Nanobody variants against an Archaeoglobus MazG-like protein

The target was an NTP pyrophosphohydrolase MazG-like domain-containing protein from Archaeoglobus.

Target sequence: MDYSQLAEKFIKEMYAKYMKRVNKPGNTPQPWYDFPREQLLSRLFEEIEELRGAVDKGDDENLKDELLDVANFCMYLWGKLTYLG

Starting nanobody, numbered sequentially along the chain: QVQLQESGGGLVQPGGSLRLSCAASGLTSDKYLMSWYRQAPGKERELVATTSKSPSNTQYADSVKGRFTISRDNAKNTVSLQMNSLKPEDTAVYYCNLVDTRGIVMNTYWGQGTQVTVSS

A model of the two together, with the target as the first chain:
């Protein structure tokens, strides 16, 4: 598996996690638009603490789940800073 | 149903102090951000301060740094905003905001607002 194949699989998992929350009529949250950078940053730090907790407990299933949350908030914050100000 | 109750707004002279409080009820988890926003007449609503369960994870707008302090009582699900060295520019309706952090889509809830007026 090369970098491109791994990245494609990870992005699909990030998207699947987002879609579970968006799949409700009339509710299409877009955190990169809807929230100021400070709240996105606070959320990122909170997910990092959850990730740390999963590592400390040796809970690999939860660790994988927290990695996807961290990655999504990284993407939201990066997208906001890059394209939206 | 999550509900937010604000208190502590009022009229104060420039240079004065005021303490806002907000209590959250109807929560289904302890994983949430609490924040204060404000909206001055003719302006967009803006973030003032935000804090998580951990006090080290706290952010402020540049315009209030050094003057305002957000604090949170996790046992009572209450957030406070201590506002010192108040200026006429701080006049606004202040809103309590809660973000449910159990997901990556950030469900949000708002209080009804409390008026802060800084006037000589």
């Amino acid at each position: 598996m090369d970098y491109s194949q791994l990245a494609e699989k990870f992005i699909k998992e990030m998207y699947a996690k987002y879609m579970k929350r968006v799949n409700k009529p009339g509710n299409t949250p877009q955190p990169w638009y809807d929230f100021p950078r400070e709240q996105l940053l606070s959320r990122l730090f909170e997910e990092i603490e959850e990730l740390r907790g999963a590592v400390d407990k040796g809970d690999d299933e939860n660790l994988k789940d927290e990695l996807l949350d961290v990655a999504n908030f990284c993407m939201y914050l990066w997208g906001k800073l890059t394209y939206l100000g | 149903q999550v509900q937010l109750q604000e208190s502590g707004g009022g009229l104060v002279q420039p240079g004065g102090s005021l303490r806002l409080s907000c209590a959250a009820s109807g929560l289904t988890s302890d994983k949430y951000l609490m924040s204060w926003y404000r909206q001055a007449p003719g302006k967009e609503r803006e973030l003032v301060a935000t804090t998580s369960k951990s006090p080290s994870n706290t952010q402020y707008a540049d315009s209030v740094k050094g003057r305002f302090t957000i604090s949170r009582d996790n046992a009572k699900n209450t957030v406070s905003l201590q506002m010192n060295s108040l200026k006429p520019e701080d006049t606004a309706v202040y809103y309590c905001n809660l973000v449910d952090t159990r997901g990556i889509v950030m469900n949000t809830y708002w209080g009804q607002g409390t008026q802060v007026t800084v006037s000589s």

All structures were computed, and effects on binding were inferred from those models rather than measured.

The variant with K31R and S35R in CDR1 and N57K in CDR2 was predicted to underperform its parent, the starting nanobody. Originally, K31 formed a salt bridge with target E50, S35 hydrogen-bonded to target Q39, and N57 engaged target S42 and F45. The variant could not be placed reliably, so any of the edits could have been responsible.

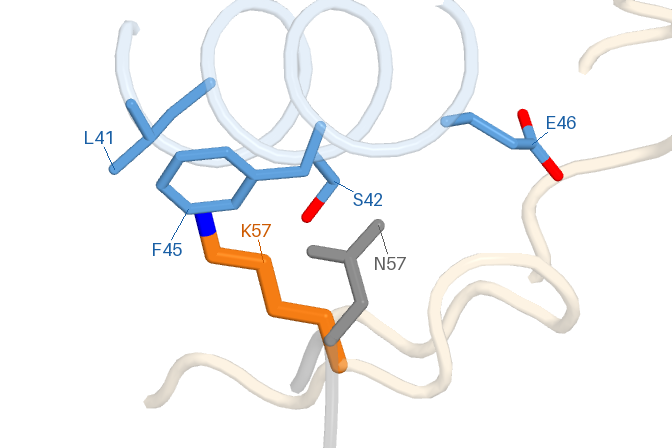
N57K laid onto the parent's pose near target S42, F45 and E46, with the old side chain gray, the new one orange and target residues blue. Only one of the repeated predictions is pictured each time, with dashes for its possible hydrogen bonds; the text goes by what most predictions agree on, which may be fewer bonds.

With R102Q and T108M in CDR3, predicted affinity was lowered. In the parent, the R102 backbone hydrogen-bonded to target R21, and T108 rested against target F35. No dependable complex emerged to explain the decline.

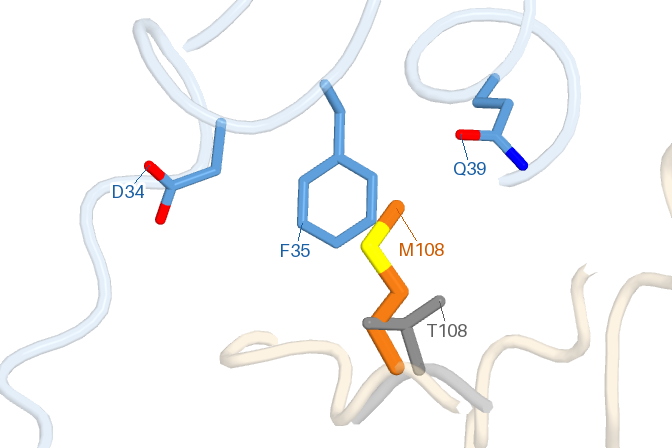
T108M with target D34, F35 and Q39.

According to the model, R102Y alone likely had no effect on binding. The backbone hydrogen bond to target R21 disappeared and the tyrosine found no lasting partner, suggesting that this bond was dispensable.

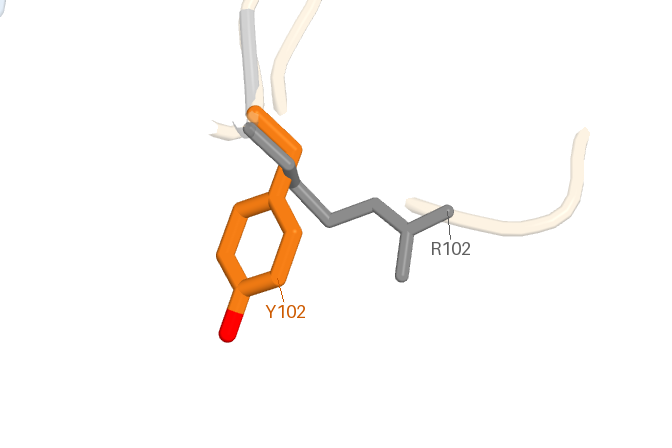
R102Y, with no target residue close enough to draw.

Once K31R, R102Y and N107F were made together, the predicted interaction was strengthened. R31 exchanged the lysine's salt bridge to target E50 for bridges to E47, E66 and D69, despite approaching the positive target R43. Arginine's broad charged group plausibly suited this acidic cluster. Y102 lay against target R21 and K24, while F107 covered target K24, N27, T28 and P29, a loop the asparagine had not steadily reached. Since R102Y alone had been neutral, the gain probably required at least one of the other edits. This variant became the parent.

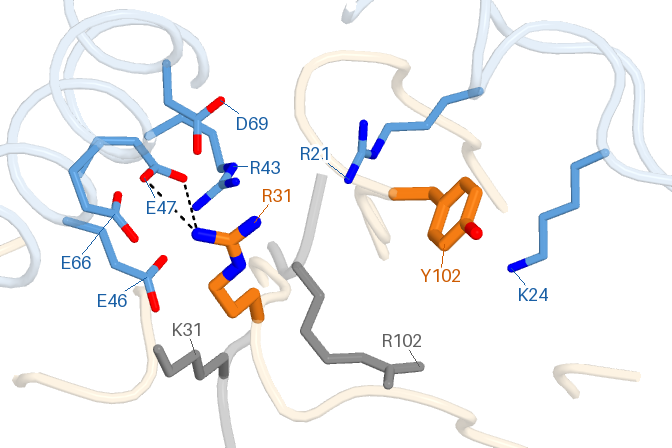
K31R and R102Y with target R21, K24, R43, E47, E66 and D69.

The CDR3 variant with N97S, Y102R and T108N looked like a worse binder than the parent in the model. It altered the N97 hydrogen bond partner of target Q39, the ring lying against target R21 and K24, and the threonine now touching target Q30. Its placement was uncertain, leaving the cause unresolved.

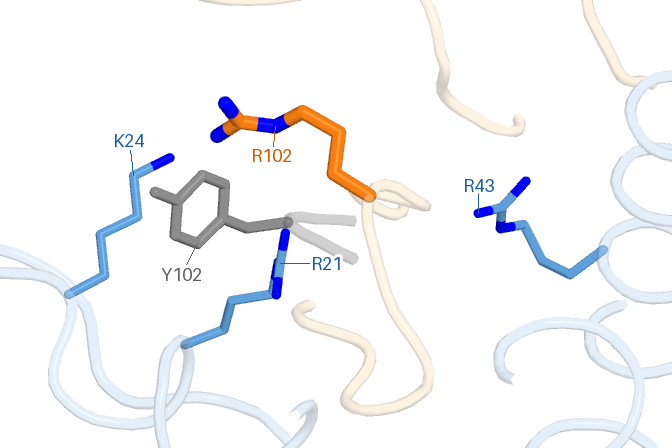
Y102R laid onto the parent's pose near target R21, K24 and R43.

For predicted binding, F107R with T108G was neutral. R107 gave up the ring's broad contact with the target loop but hydrogen-bonded to the backbone of target G26. G108 lost target Q30 and only grazed F35. Elsewhere, binder N57 regained hydrogen bonds to target S42 while R31 lost its bridge to target E66, so gains and losses may have cancelled.

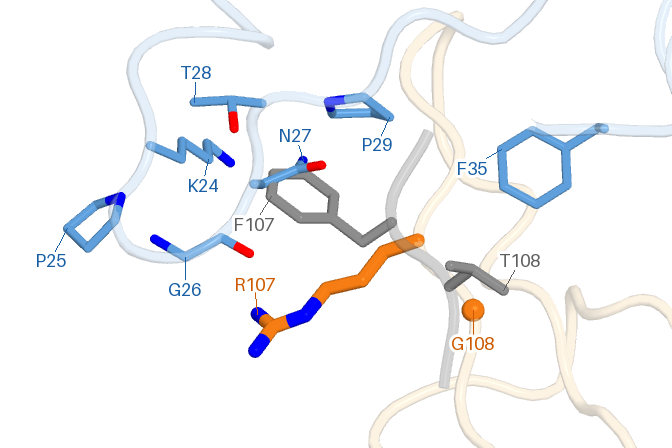
F107R and T108G with target residues K24 to P29 and F35.

The binder with S35Y, Y102F and F107Y was predicted to underperform the parent, and no trustworthy pose was found. The CDR3 edits only removed or added a hydroxyl on rings facing target R21 and the K24 to P29 loop. S35Y put a bulky ring where serine had bonded to target Q39, making it a plausible but unproven cause.

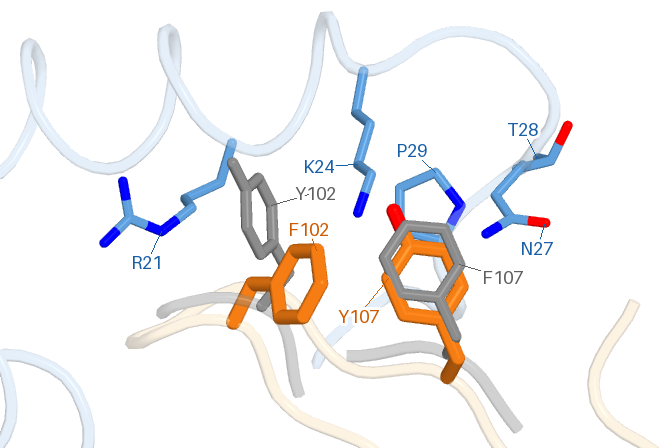
F107Y and Y102F with target R21, K24, N27, T28 and P29.

With Y32E in CDR1 and T108V, predicted affinity was neither raised nor lowered. Y32 had only brushed target E46, and the glutamate made no consistent contact. V108, similar in shape to threonine, kept target Q30 and added F35. In CDR2, S54 and S56 gained hydrogen bonds to target E49, while K53 lost a salt bridge to target E50.

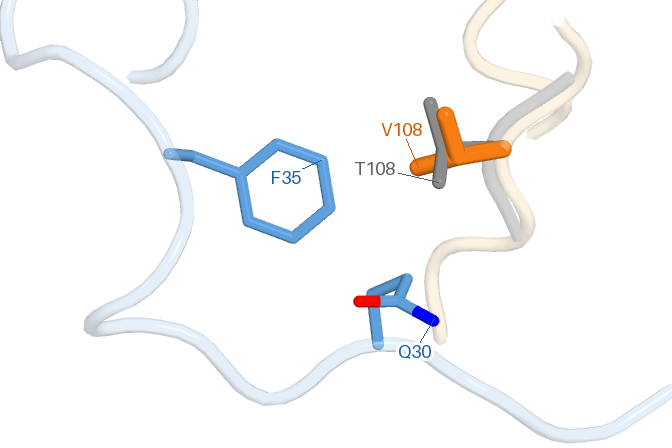
T108V with target Q30 and F35.

The model indicated that S52F and Q59L in CDR2, together with F107M, likely diminished binding greatly. S52 and Q59 had lain against target E46 and E38, and F107 against the target loop. Hydrophobic side chains may have been poor neighbours for those glutamates, but no reliable structure was available to check this.

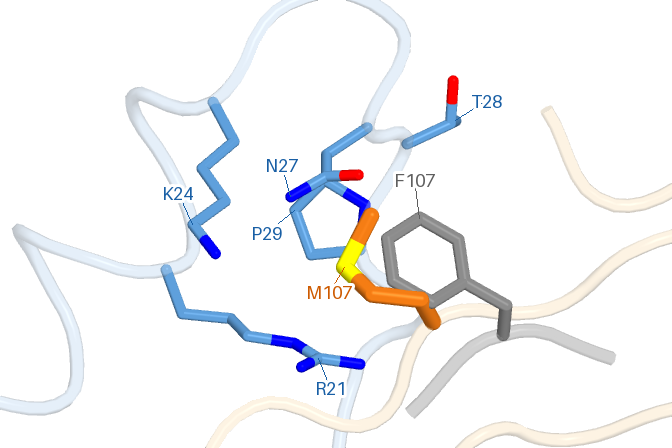
F107M with target R21, K24, N27, T28 and P29.

Once N57E and V99M were made, the predicted interaction was severely undermined. N57 had contacted target S42 and F45, and V99 in CDR3 had sat against target F35. The complex could not be modelled with confidence. A negative charge near target E46 and crowding at F35 were both possible explanations.

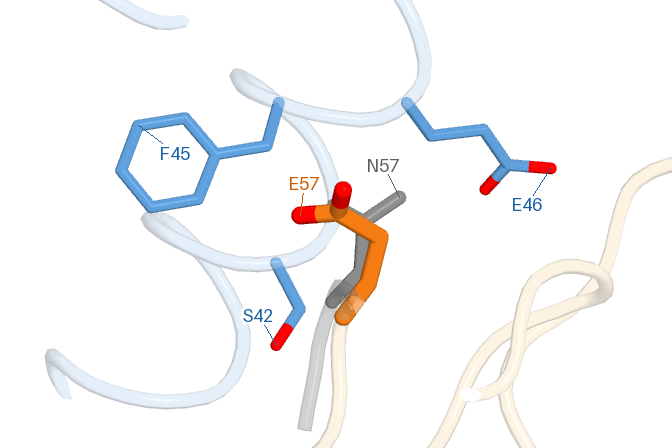
N57E with target S42, F45 and E46.

The CDR3 variant with G103A and I104F looked like neither a better nor a worse binder in the model. A103 met target K17 and R21, where glycine had made only glancing contact with R21 and R43. F104 retained the isoleucine's contacts with target Y18, D69 and N72 and its backbone hydrogen bond to Y76, and added K17 and F73. The extra contact brought no evident benefit.

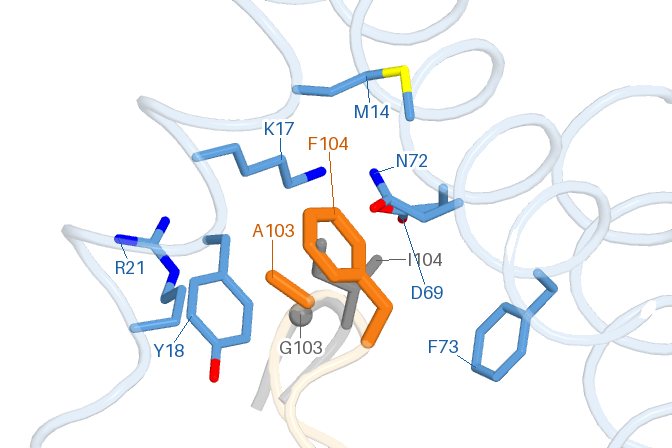
I104F and G103A with target K17, Y18, R21, D69, N72 and F73.

For predicted binding, the combination of S35G, S52E and Y109R was strongly detrimental. It removed the hydroxyl that bonded to target Q39, introduced an acid beside target E46, and replaced a CDR3 tyrosine that bonded to target N27. Each could have been costly, and the lack of a credible pose left them indistinguishable.

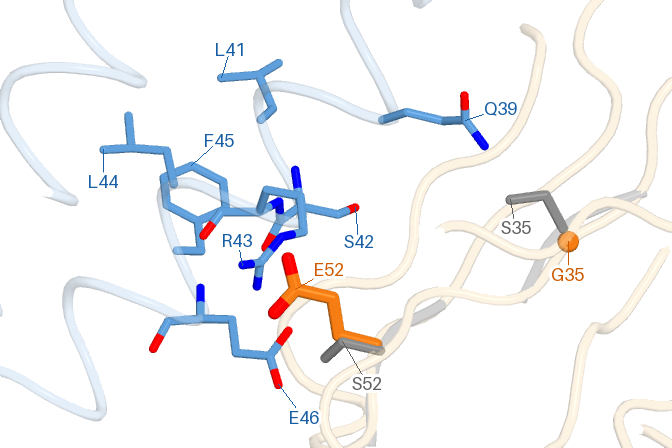
S52E and S35G laid onto the parent's pose near target Q39, S42, R43 and E46.

The binder with T101S, I104S and F107T in CDR3 was predicted to match the parent, although its pose shifted. S101 stayed against target R43 but hydrogen-bonded to E46 instead. S104 left the site around target N72 and Y76 for R21 and K24, and T107 lost steady contact with the target. The new polar contacts may have offset the lost packing.

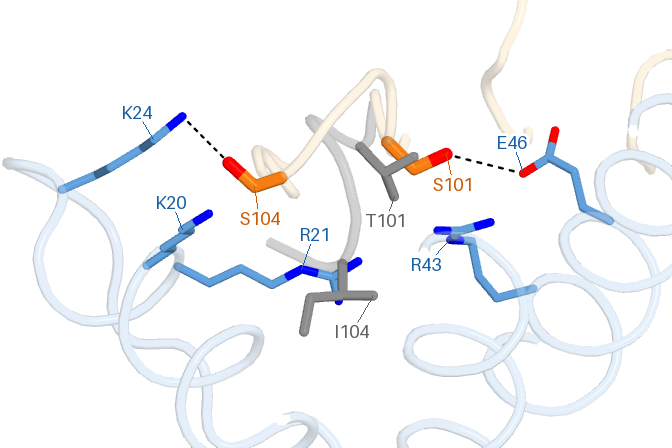
I104S and T101S with target R21, K24, R43 and E46, the parent laid onto the new pose.

With I104A alone, predicted affinity was greatly raised. Alanine gave up target Y18 and D69, kept N72 and the backbone hydrogen bond to Y76, and now also packed against Y76. A small nonpolar side chain may have let CDR3 settle against this helix without pressing a hydrophobic group onto D69. That reading was consistent with the absence of a gain from bulky phenylalanine or polar serine, though both had accompanied other edits. This variant became the parent.

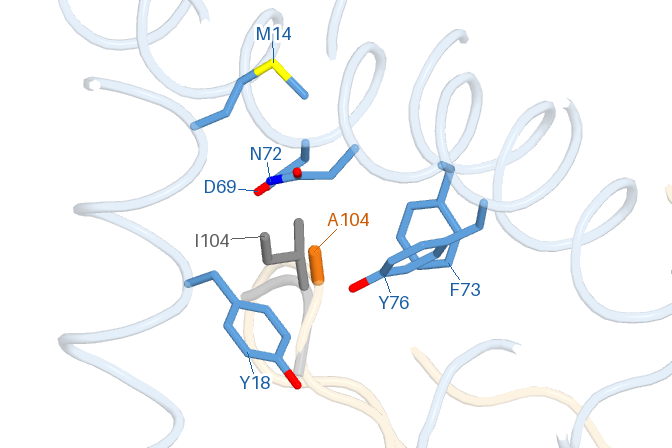
I104A with target Y18, D69, N72, F73 and Y76.

According to the model, Y32N with T101S likely enhanced binding. N32 just reached target E46, where the tyrosine had no steady contact in this parent, and S101 preserved the threonine's hydrogen bond and packing with target R43. The binder's G103 backbone gained a hydrogen bond to R43, and S56 gained one to target E49, while K53 lost target E50. These indirect changes may have produced the benefit, but neither edit was isolated. Both were carried into the new parent.

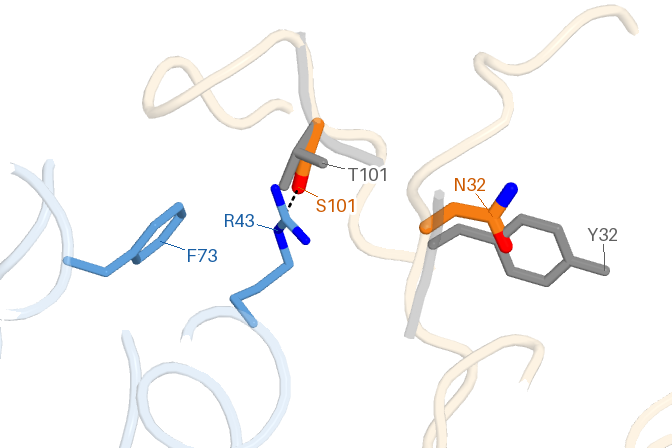
T101S and Y32N with target R43 and F73.

Once N32T was made, the predicted interaction was preserved as in the parent. Both side chains only skimmed target E46, suggesting that asparagine had no specific role at this peripheral position.

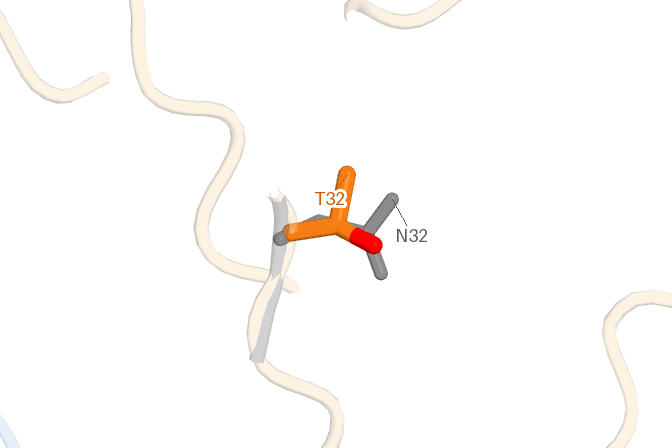
N32T, with no target residue near enough to be shown.

The variant with Q59D and F107I looked like a worse binder in the model. D59 remained against target E38, bringing like charges together, and I107 retained only N27 of the target loop. Binder T50 also lost target E38 and Q39, and S56 lost target E49. Since other variants had tolerated replacement of F107, reduced loop coverage was not necessarily the cause.

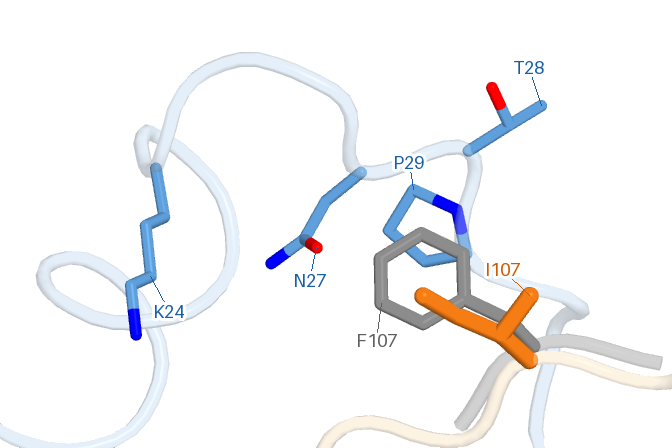
F107I with target K24, N27, T28 and P29.

For predicted binding, S101K was detrimental. The lysine formed salt bridges with target E47 and D69, but it replaced the serine's hydrogen bond to target R43 with a nearby positive charge. Binder R31 also came close to R43, and the G103 backbone lost its bond to that residue. Repulsion and lost hydrogen bonds apparently outweighed the new salt bridges.

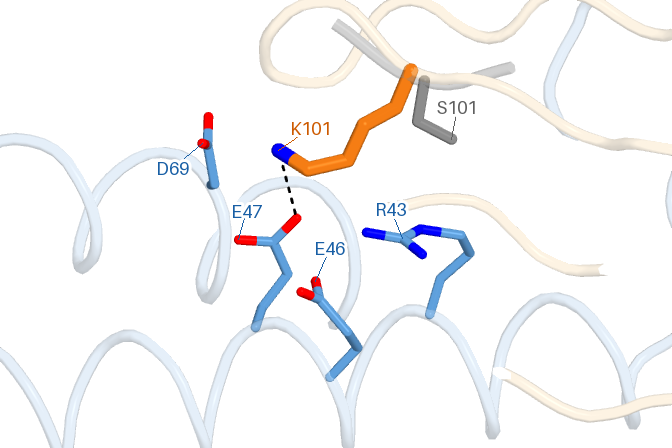
S101K with target R43, E46, E47 and D69.

The best design overall carried K31R, Y32N, T101S, R102Y, I104A and N107F. Its interface was modelled with confidence, and it was predicted to bind far better than the starting nanobody.

Final sequence: QVQLQESGGGLVQPGGSLRLSCAASGLTSDRNLMSWYRQAPGKERELVATTSKSPSNTQYADSVKGRFTISRDNAKNTVSLQMNSLKPEDTAVYYCNLVDSYGAVMFTYWGQGTQVTVSS

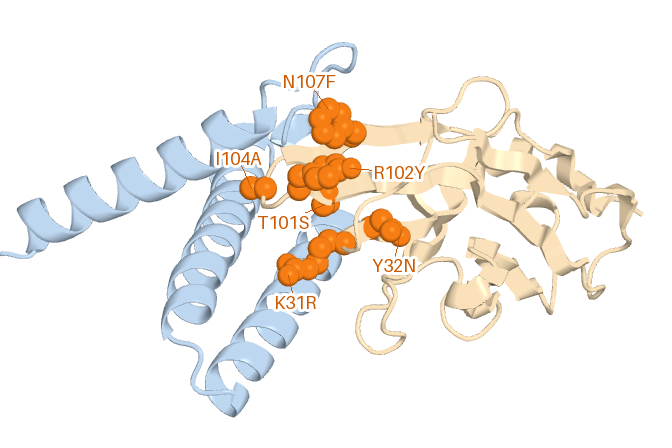
The final complex, with the target pale blue, the binder pale orange and side chains that differ from the start as orange spheres.

The predictions favored a binder that surrounded target Q39 with hydrogen bonds from S35, Y37 and N97, flanked by packing from L33, L47 and T50. They favored arginine at binder position 31 facing target E47, E50 and E66, and a small, uncharged hydroxyl side chain at 101 beside target R43. The clearest single preference was for alanine at 104, against target N72 and Y76. Around it, hydrophobic V99, V105 and M106 covered target Y18, F35 and F73. Aromatic rings at 102 and 107 suited target R21 and the K24 to P29 loop, although the ring at 107 was not indispensable, and positions 32 and 108 tolerated some variation.

The predictions argued against lysine at binder position 101 and showed no benefit from added bulk at 104. Less certainly, because the edits came in groups, they disfavored replacing binder S35, N97 or V99, putting a charge at 57, and placing acidic or hydrophobic side chains at 52 and 59 beside the target's glutamates.